# Mutational Analysis of a Minibinder against an HTH cro/C1-Type Domain-Containing Protein

The target is an HTH cro/C1-type domain-containing protein.

Target sequence: MSDPLSASLAATLQAARLDQNLSANALAESSGVSRAMIGKIERGEAQPTAVLLGRLSAALGMTLSELIARAEHGDRRLVRAADQPTWTDPDTGYVRRAVSPSLGGPLELVEVVLPAGAEVAFPAHTYVLTHHQIWVLDGHLRFREGDVEHELDAGDCLQLGTPQPCAYVNPTGEPVRYLVALARRHA

Starting minibinder sequence: SMTFLDARRELTPEERRALLREEGPLEARQDRLEEAARAAGELDAEFERRLEQGFVDYLLEWREAYRAR

In silico complex, binder last:
Amino acid sequence: MSDPLSASLAATLQAARLDQNLSANALAESSGVSRAMIGKIERGEAQPTAVLLGRLSAALGMTLSELIARAEHGDRRLVRAADQPTWTDPDTGYVRRAVSPSLGGPLELVEVVLPAGAEVAFPAHTYVLTHHQIWVLDGHLRFREGDVEHELDAGDCLQLGTPQPCAYVNPTGEPVRYLVALARRHA
Amino acid sequence: SMTFLDARRELTPEERRALLREEGPLEARQDRLEEAARAAGELDAEFERRLEQGFVDYLLEWREAYRAR
Repeated sequence: MSDPLSASLAATLQAARLDQNLSANALAESSGVSRAMIGKIERGEAQPTAVLLGRLSAALGMTLSELIARAEHGDRRLVRAADQPTWTDPDTGYVRRAVSPSLGGPLELVEVVLPAGAEVAFPAHTYVLTHHQIWVLDGHLRFREGDVEHELDAGDCLQLGTPQPCAYVNPTGEPVRYLVALARRHA
Repeated sequence: SMTFLDARRELTPEERRALLREEGPLEARQDRLEEAARAAGELDAEFERRLEQGFVDYLLEWREAYRAR
């Protein structure tokens, strides 16, 4: 019996192939994965290795992580607020809520609450694959981008530039709430 | 003996999102796979097994590091 992820991978692979008008034979030629194996995967009859998925995703113009994320999303296009996963950073108390129903699509929305006085920093490579916009919903955010500091009040929106070391800083005595919109950079 | 998909399934939804934002090393591994396949056309079975283990090991190591943050 295939598990839910294997069944979702089968459907996702087939959909991606058909979206590009590729036959199983054509995908086999471009990926180097046999037509028989592609057939087994698309029928949910095999649990593919990362190597096989890496070859298939590359032939489809996708990263391995993108293919799997699309499969993990399933067909859900709506996620209720109560079902949106949250994560709290134990060191700073900063809370992320994954608003979007899918990580495999071209766009993701993340809501963040950054406590008073907190700071979270990220290295440049974290943002190499994505364009980011920051939209402050409530409170005040100081965003450090390389050597530049941006002061953002509620309603302000900043589109990030080329990837640089950055930090989200709340210098105030109140929490700040903001939305981060992430879109994949095209190669 | 743990497969890549098994290791992936053990991540929480939040961990999966975090990994996607930190996917550079997985992309680098995929790039090395593509480079090897282009050079050889067909991957040697032992080399393929080593690449597979590399993907699995990275995912497990990333997970432990992330949970320790």

Every structure and binding effect described here is a model's prediction, not a measurement, and experiments may show something different.

## Helix 2 and the Y66 contact

The first variant carries Q30W, A37D and Y66W. In the starting design, Q30 on helix 2 hydrogen-bonds to target S57 and to the backbone of target G54 and L64, A37 only grazes target R55, and Y66 on helix 3 hydrogen-bonds to target R96. Evaluated with all three mutations, this binder is predicted to bind far more weakly than the baseline, the best design so far, which stays unchanged. The model settles on no reliable pose. Tryptophan lacks tyrosine's hydroxyl, which may cost the R96 contact, but the mutations cannot be separated.

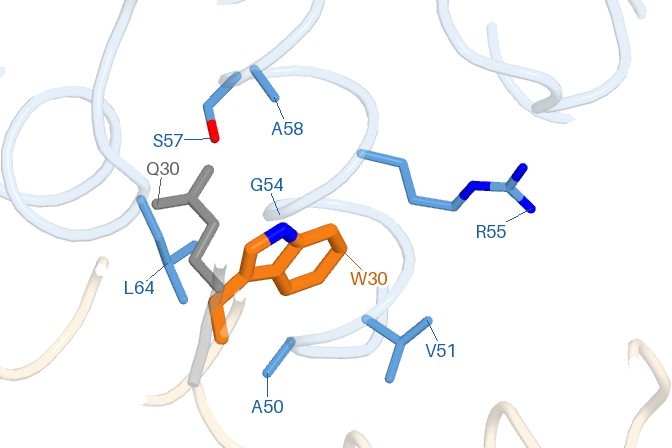
Close-up of Q30W, laid onto the earlier design's pose, with the old side chain in gray, the new one in orange and target residues, including G54, S57 and L64, in blue. In every panel, a dashed line is a polar contact in that particular model; the text goes by what most predictions agree on, which may be fewer bonds.

The next variant has a single mutation, R17H, on helix 2, where R17 lies against target A98. Binding to the target after R17H is predicted to be improved, tentatively, and the variant becomes the baseline. H17 keeps the A98 contact and adds a hydrogen bond to target E108, which may help. The gain comes even though F4 loses its contacts with target L64 and I68.

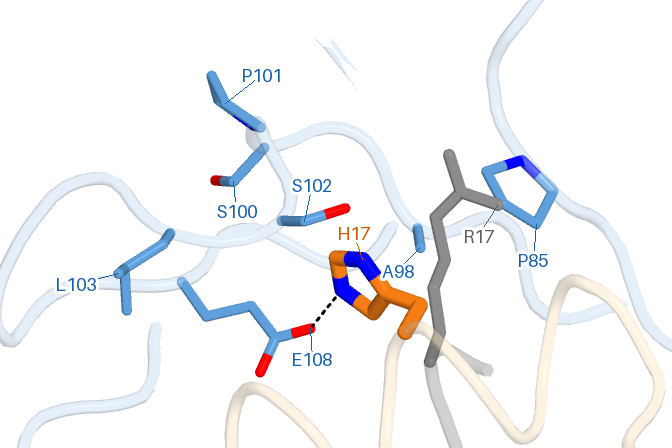
Close-up of R17H, with target A98 and E108 among the residues drawn.

The following variant combines R21Q, A45E and Y66W. R21 forms a salt bridge with target E108 and hydrogen-bonds to the backbone of target G105 and L107. A45 has no lasting contact, and Y66 again reaches R96. With these mutations on the binder, predicted binding is far down versus the baseline, which is kept. No dependable pose emerges. Glutamine is uncharged and cannot replace the salt bridge to E108, a plausible part of the loss.

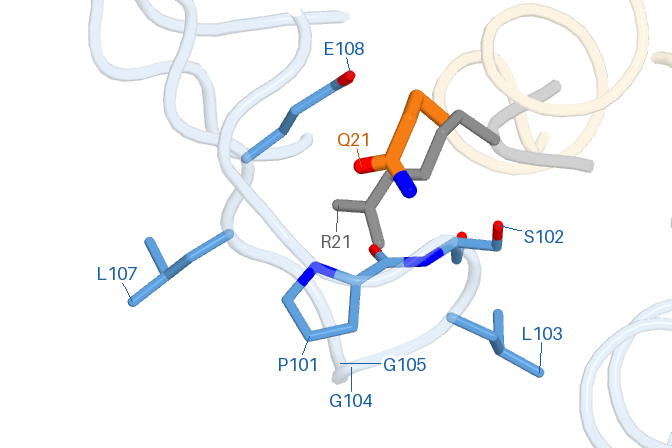
Close-up of R21Q, laid onto the earlier design's pose, with target G105, L107 and E108 among the residues drawn.

## The middle of helix 2 and position 55

E27F is tested alone. E27 sits on helix 2 against target T63. Evaluated with E27F, this binder is predicted to bind far more weakly than the baseline, so E27 stays. F27 moves to target L64, while E34 and E48 gain salt bridges with target R55 and E23 loses its own with target R184. These mixed changes do not explain so large a drop.

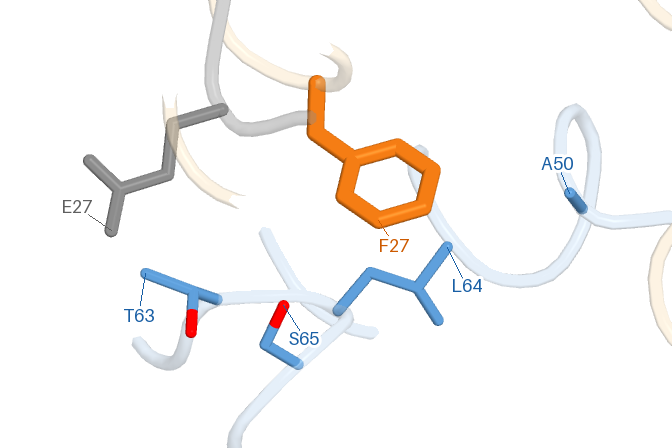
Close-up of E27F, with target T63, L64 and S65 among the residues drawn.

The next variant joins H17Q, E22S and F55Y. H17 touches target A98 and hydrogen-bonds to E108, E22 has no lasting contact, and F55 on helix 3 lies against target A50, V51 and L64. Binding to the target after these mutations is predicted to be greatly reduced, and the baseline stands. Q17 keeps the earlier contacts and adds a hydrogen bond to target S102, S22 still touches nothing lasting, and Y55 meets the same residues as F55. The pose shifts, but the contacts leave the loss unexplained.

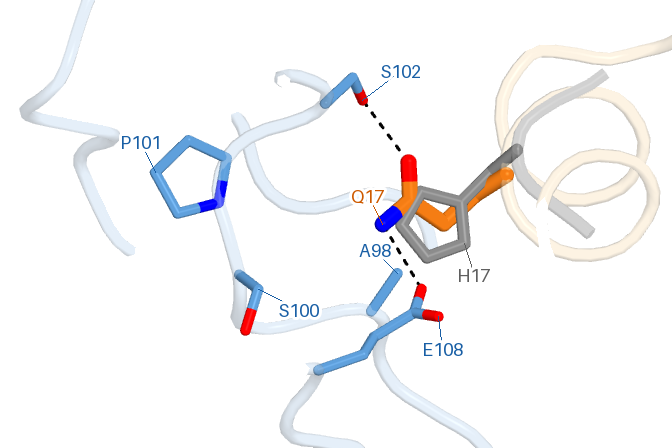
Close-up of H17Q, with target A98, S102 and E108 among the residues drawn.

## Helix 1, R21 and E52

This variant carries L5N, R21I and E52R. L5 on helix 1 lies against target L9, Q47 and L53. R21 pairs with E108, and E52 on helix 3 hydrogen-bonds to the backbone of target A50 and V51 while resting against T49 and A50. With all three on the binder, predicted binding is down versus the baseline, which is retained. The pose is different: N5 and R52 hold no lasting contact, and I21 lies against target F122. Isoleucine has no charge to offer E108, which may contribute, though no single mutation can be blamed.

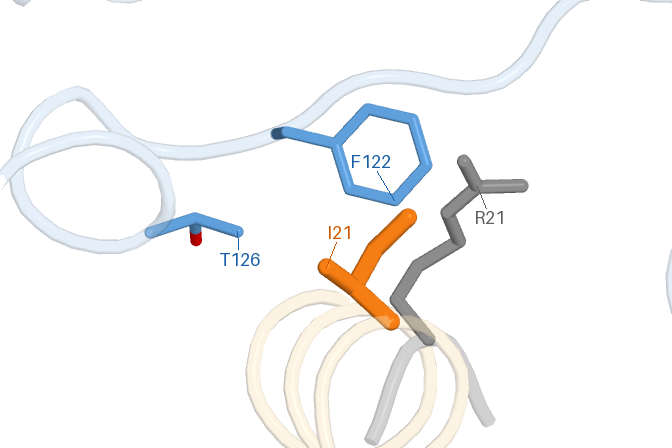
Close-up of R21I, with the old binder laid onto the new pose and target F122 and T126 drawn.

Next come R9A, L20I and L33F. R9 on helix 1 forms a salt bridge with target D3. On helix 2, L20 rests against target S65, I68 and A69, and L33 against V51, G54 and R55. Evaluated with these mutations, this binder is predicted to bind far more weakly than the baseline, which is unchanged. The modelled pose is unreliable. Alanine cannot form the salt bridge with D3, one likely cost among three unseparated changes.

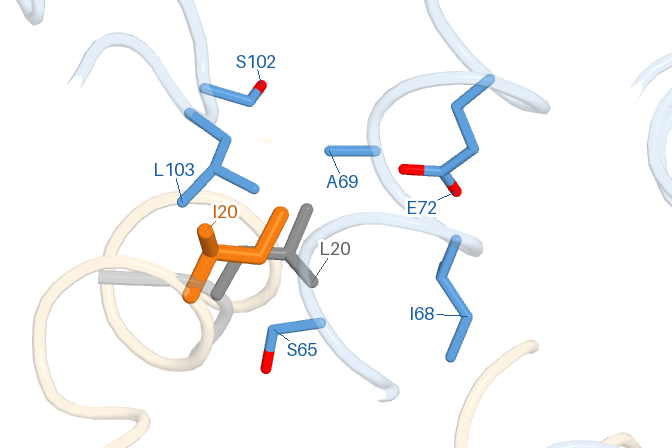
Close-up of L20I, laid onto the earlier design's pose, with target S65, I68 and A69 among the residues drawn.

Another variant pairs R9P and E52Y with R69E. R9 and E52 hold the contacts already described, and R69, near the chain's end, sits close to the like charge of target R96. Binding to the target after these mutations is predicted to be greatly reduced, and none is carried forward. The model again finds no trustworthy pose. Proline, like alanine, carries no charge for D3, which may outweigh any relief near R96.

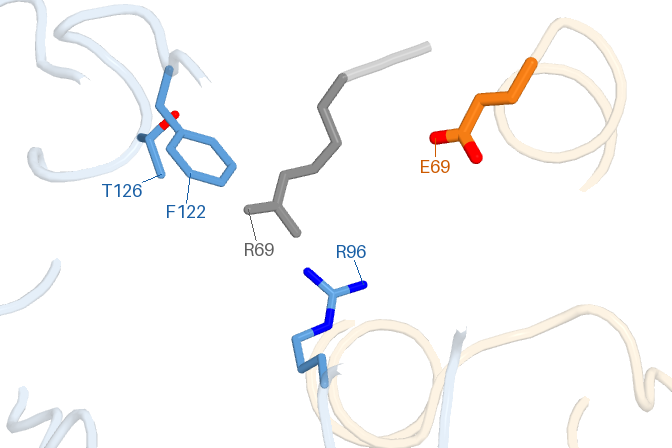
Close-up of R69E, laid onto the earlier design's pose, with target R96, F122 and T126 drawn.

## The N-terminal loop and the A50 surface

T3M is tested alone. T3 lies in the loop before helix 1 and makes only slight contact with target T49. With T3M on the binder, predicted binding is far down versus the baseline, and T3 is kept. The pose becomes uncertain. So slight a contact does not account for the size of the effect.

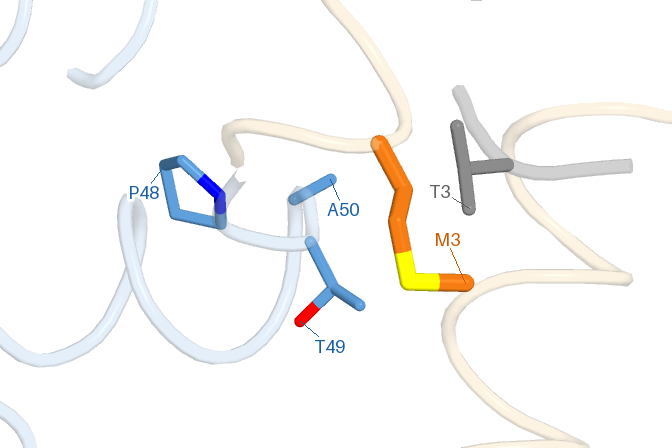
Close-up of T3M, laid onto the earlier design's pose, with target P48, T49 and A50 drawn.

The next variant combines F4W, E27R and E52L. F4 on helix 1 lies against target A50, E27 against T63, and E52 against T49 and A50, with its hydrogen bonds to the A50 and V51 backbone. Evaluated with this set, the binder is predicted to bind far more weakly than the baseline, which remains in place. No firm pose is found. Leucine's nonpolar side chain cannot make E52's hydrogen bonds, a probable but unisolated cost.

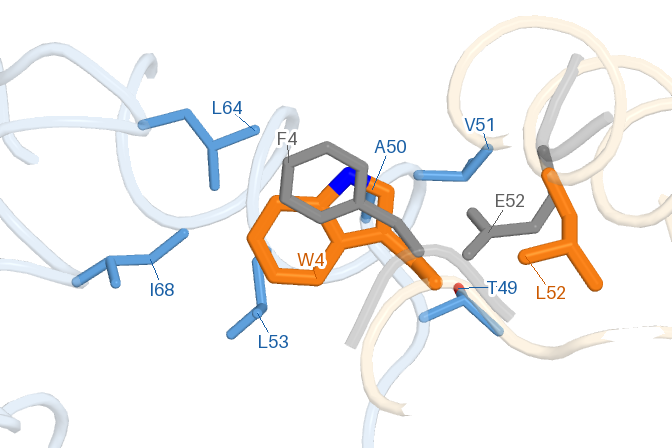
Close-up of F4W and E52L, laid onto the earlier design's pose, with target A50, V51 and L64 among the residues drawn.

R16E, E22K and E52K follow together. R16 on helix 2 just brushes target E72, E22 has no lasting contact, and E52 holds the A50 and V51 backbone. Binding to the target after these mutations is predicted to be greatly reduced, and the baseline stays. The pose is not resolved with confidence. R16E would put a negative charge near the negative E72, which may add to the loss.

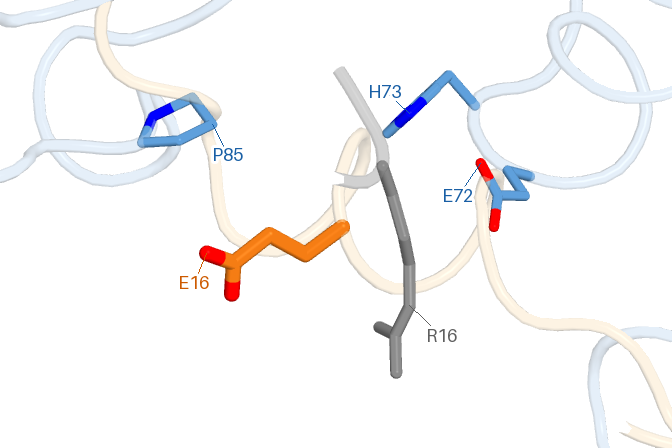
Close-up of R16E, laid onto the earlier design's pose, with target E72, H73 and P85 drawn.

## Helix 2 revisited, and the E72 side of helix 1

This variant carries H17A, G24L and Y66W. H17 contacts A98 and E108, G24 on helix 2 touches nothing lasting, and Y66 hydrogen-bonds to R96. With the three on the binder, predicted binding is far down versus the baseline, and all are dropped. Without a reliable pose, the contacts cannot show which mutation matters.

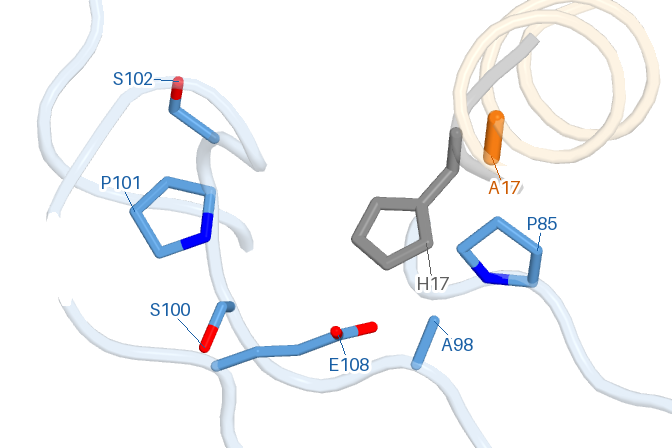
Close-up of H17A, with target A98 and E108 among the residues drawn.

The next variant has R8Y, L26F and D31N. R8 on helix 1 forms a salt bridge with target E72, L26 on helix 2 lightly touches target S65, and D31 has no lasting contact. Evaluated with these mutations, this binder is predicted to bind more strongly than the baseline and replaces it. Y8 lies against target L5, I68 and E72 and hydrogen-bonds to E72, while F26 and N31 make no lasting contact. Tyrosine's ring offers I68 a nonpolar surface that arginine's charged end does not, a likely but unisolated benefit.

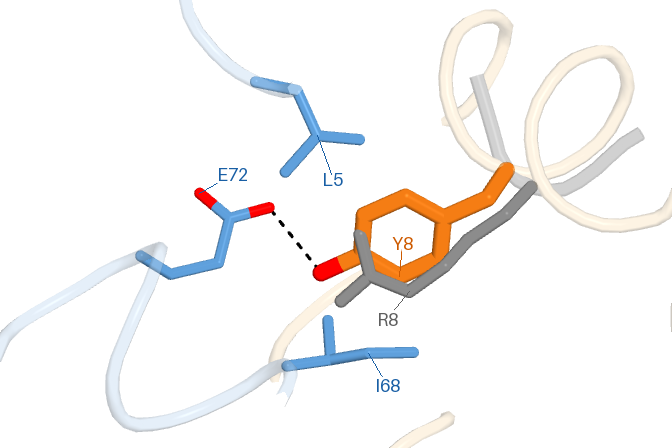
Close-up of R8Y, with target L5, I68 and E72 drawn.

H17A, E23M and F55Y are then combined. H17 still contacts A98 and E108, E23 on helix 2 hydrogen-bonds to target S65, and F55 lies against A50 and L64. Binding to the target after these mutations is predicted to be improved, tentatively, and the variant becomes the baseline. A17 makes no lasting contact, M23 rests against S65, and Y55 meets the same residues as F55. R21 no longer sits close to the like charge of R96, which may help, but the contacts explain the gain only in part.

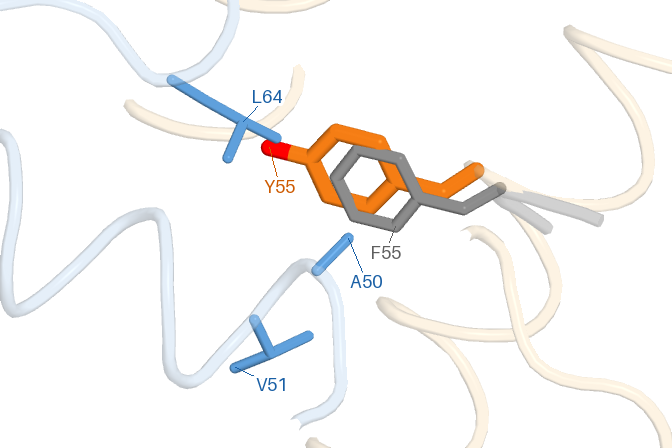
Close-up of F55Y, with target A50, V51 and L64 drawn.

The variant that follows carries R9P, L51N and E52R. R9 now pairs with D3 and hydrogen-bonds to target S6 and Q47, L51 on helix 3 lies against V51, and E52 holds the A50 and V51 backbone. With these on the binder, predicted binding is far down versus the baseline, which is kept. The model gives no dependable pose. Losing arginine's charge opposite D3 is a plausible contributor.

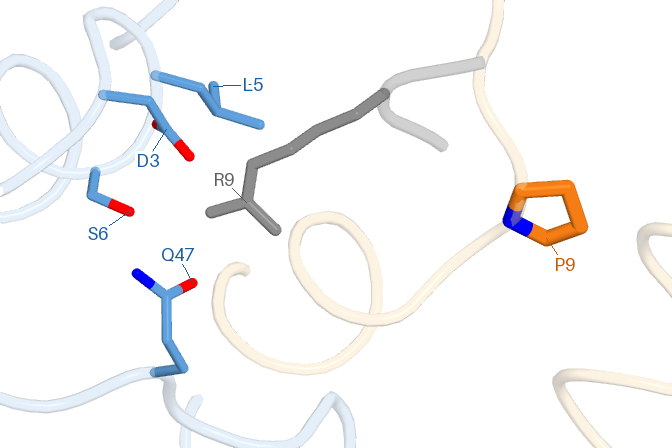
Close-up of R9P, laid onto the earlier design's pose, with target D3, S6 and Q47 among the residues drawn.

## The final interface

The overall best is the variant that brings in H17A, E23M and F55Y. Relative to the starting design it carries R8Y, R17A, E23M, L26F, D31N and F55Y, and its predicted binding is far stronger.

Final minibinder sequence: SMTFLDAYRELTPEERAALLREMGPFEARQNRLEEAARAAGELDAEFERRLEQGYVDYLLEWREAYRAR

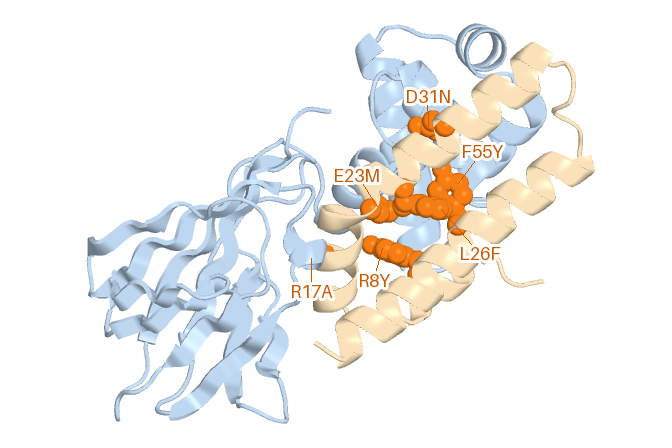
The whole final complex, with the target in pale blue, the binder in pale orange and the side chains that differ from the start as orange spheres.

## What this target wants from a binder

The predictions favor a binder that matches the target's charges at its edges and places nonpolar side chains between them. On helix 1, they favor leucine at position 5 against target L9 and L53, tyrosine at 8 beside I68 and E72, and arginine at 9 facing D3. On helix 2, they favor leucine at 20 and arginine at 21, the latter paired with E108. On helix 3, they favor glutamate at 52, where the A50 and V51 backbone offers hydrogen bonds, and tyrosine at 66 near R96. Replacements at 5, 9, 20, 21, 52 and 66 appear only in weakened combinations, so each position's own share is unproven.

The clearest warnings come from mutations tested alone: E27F and T3M are both predicted to be very costly, for reasons the contacts do not show. Position 17 is more tolerant. Histidine alone improves on arginine, while alanine appears in both a weakened and an improved combination. Position 55 accepts phenylalanine or tyrosine, with tyrosine likewise seen in both kinds of outcome.

The predictions therefore advise against removing the charge at 9 or 21, replacing the glutamate at 52, or exchanging Y66 for tryptophan. They also show that added contacts, as with H17Q, do not guarantee stronger predicted binding.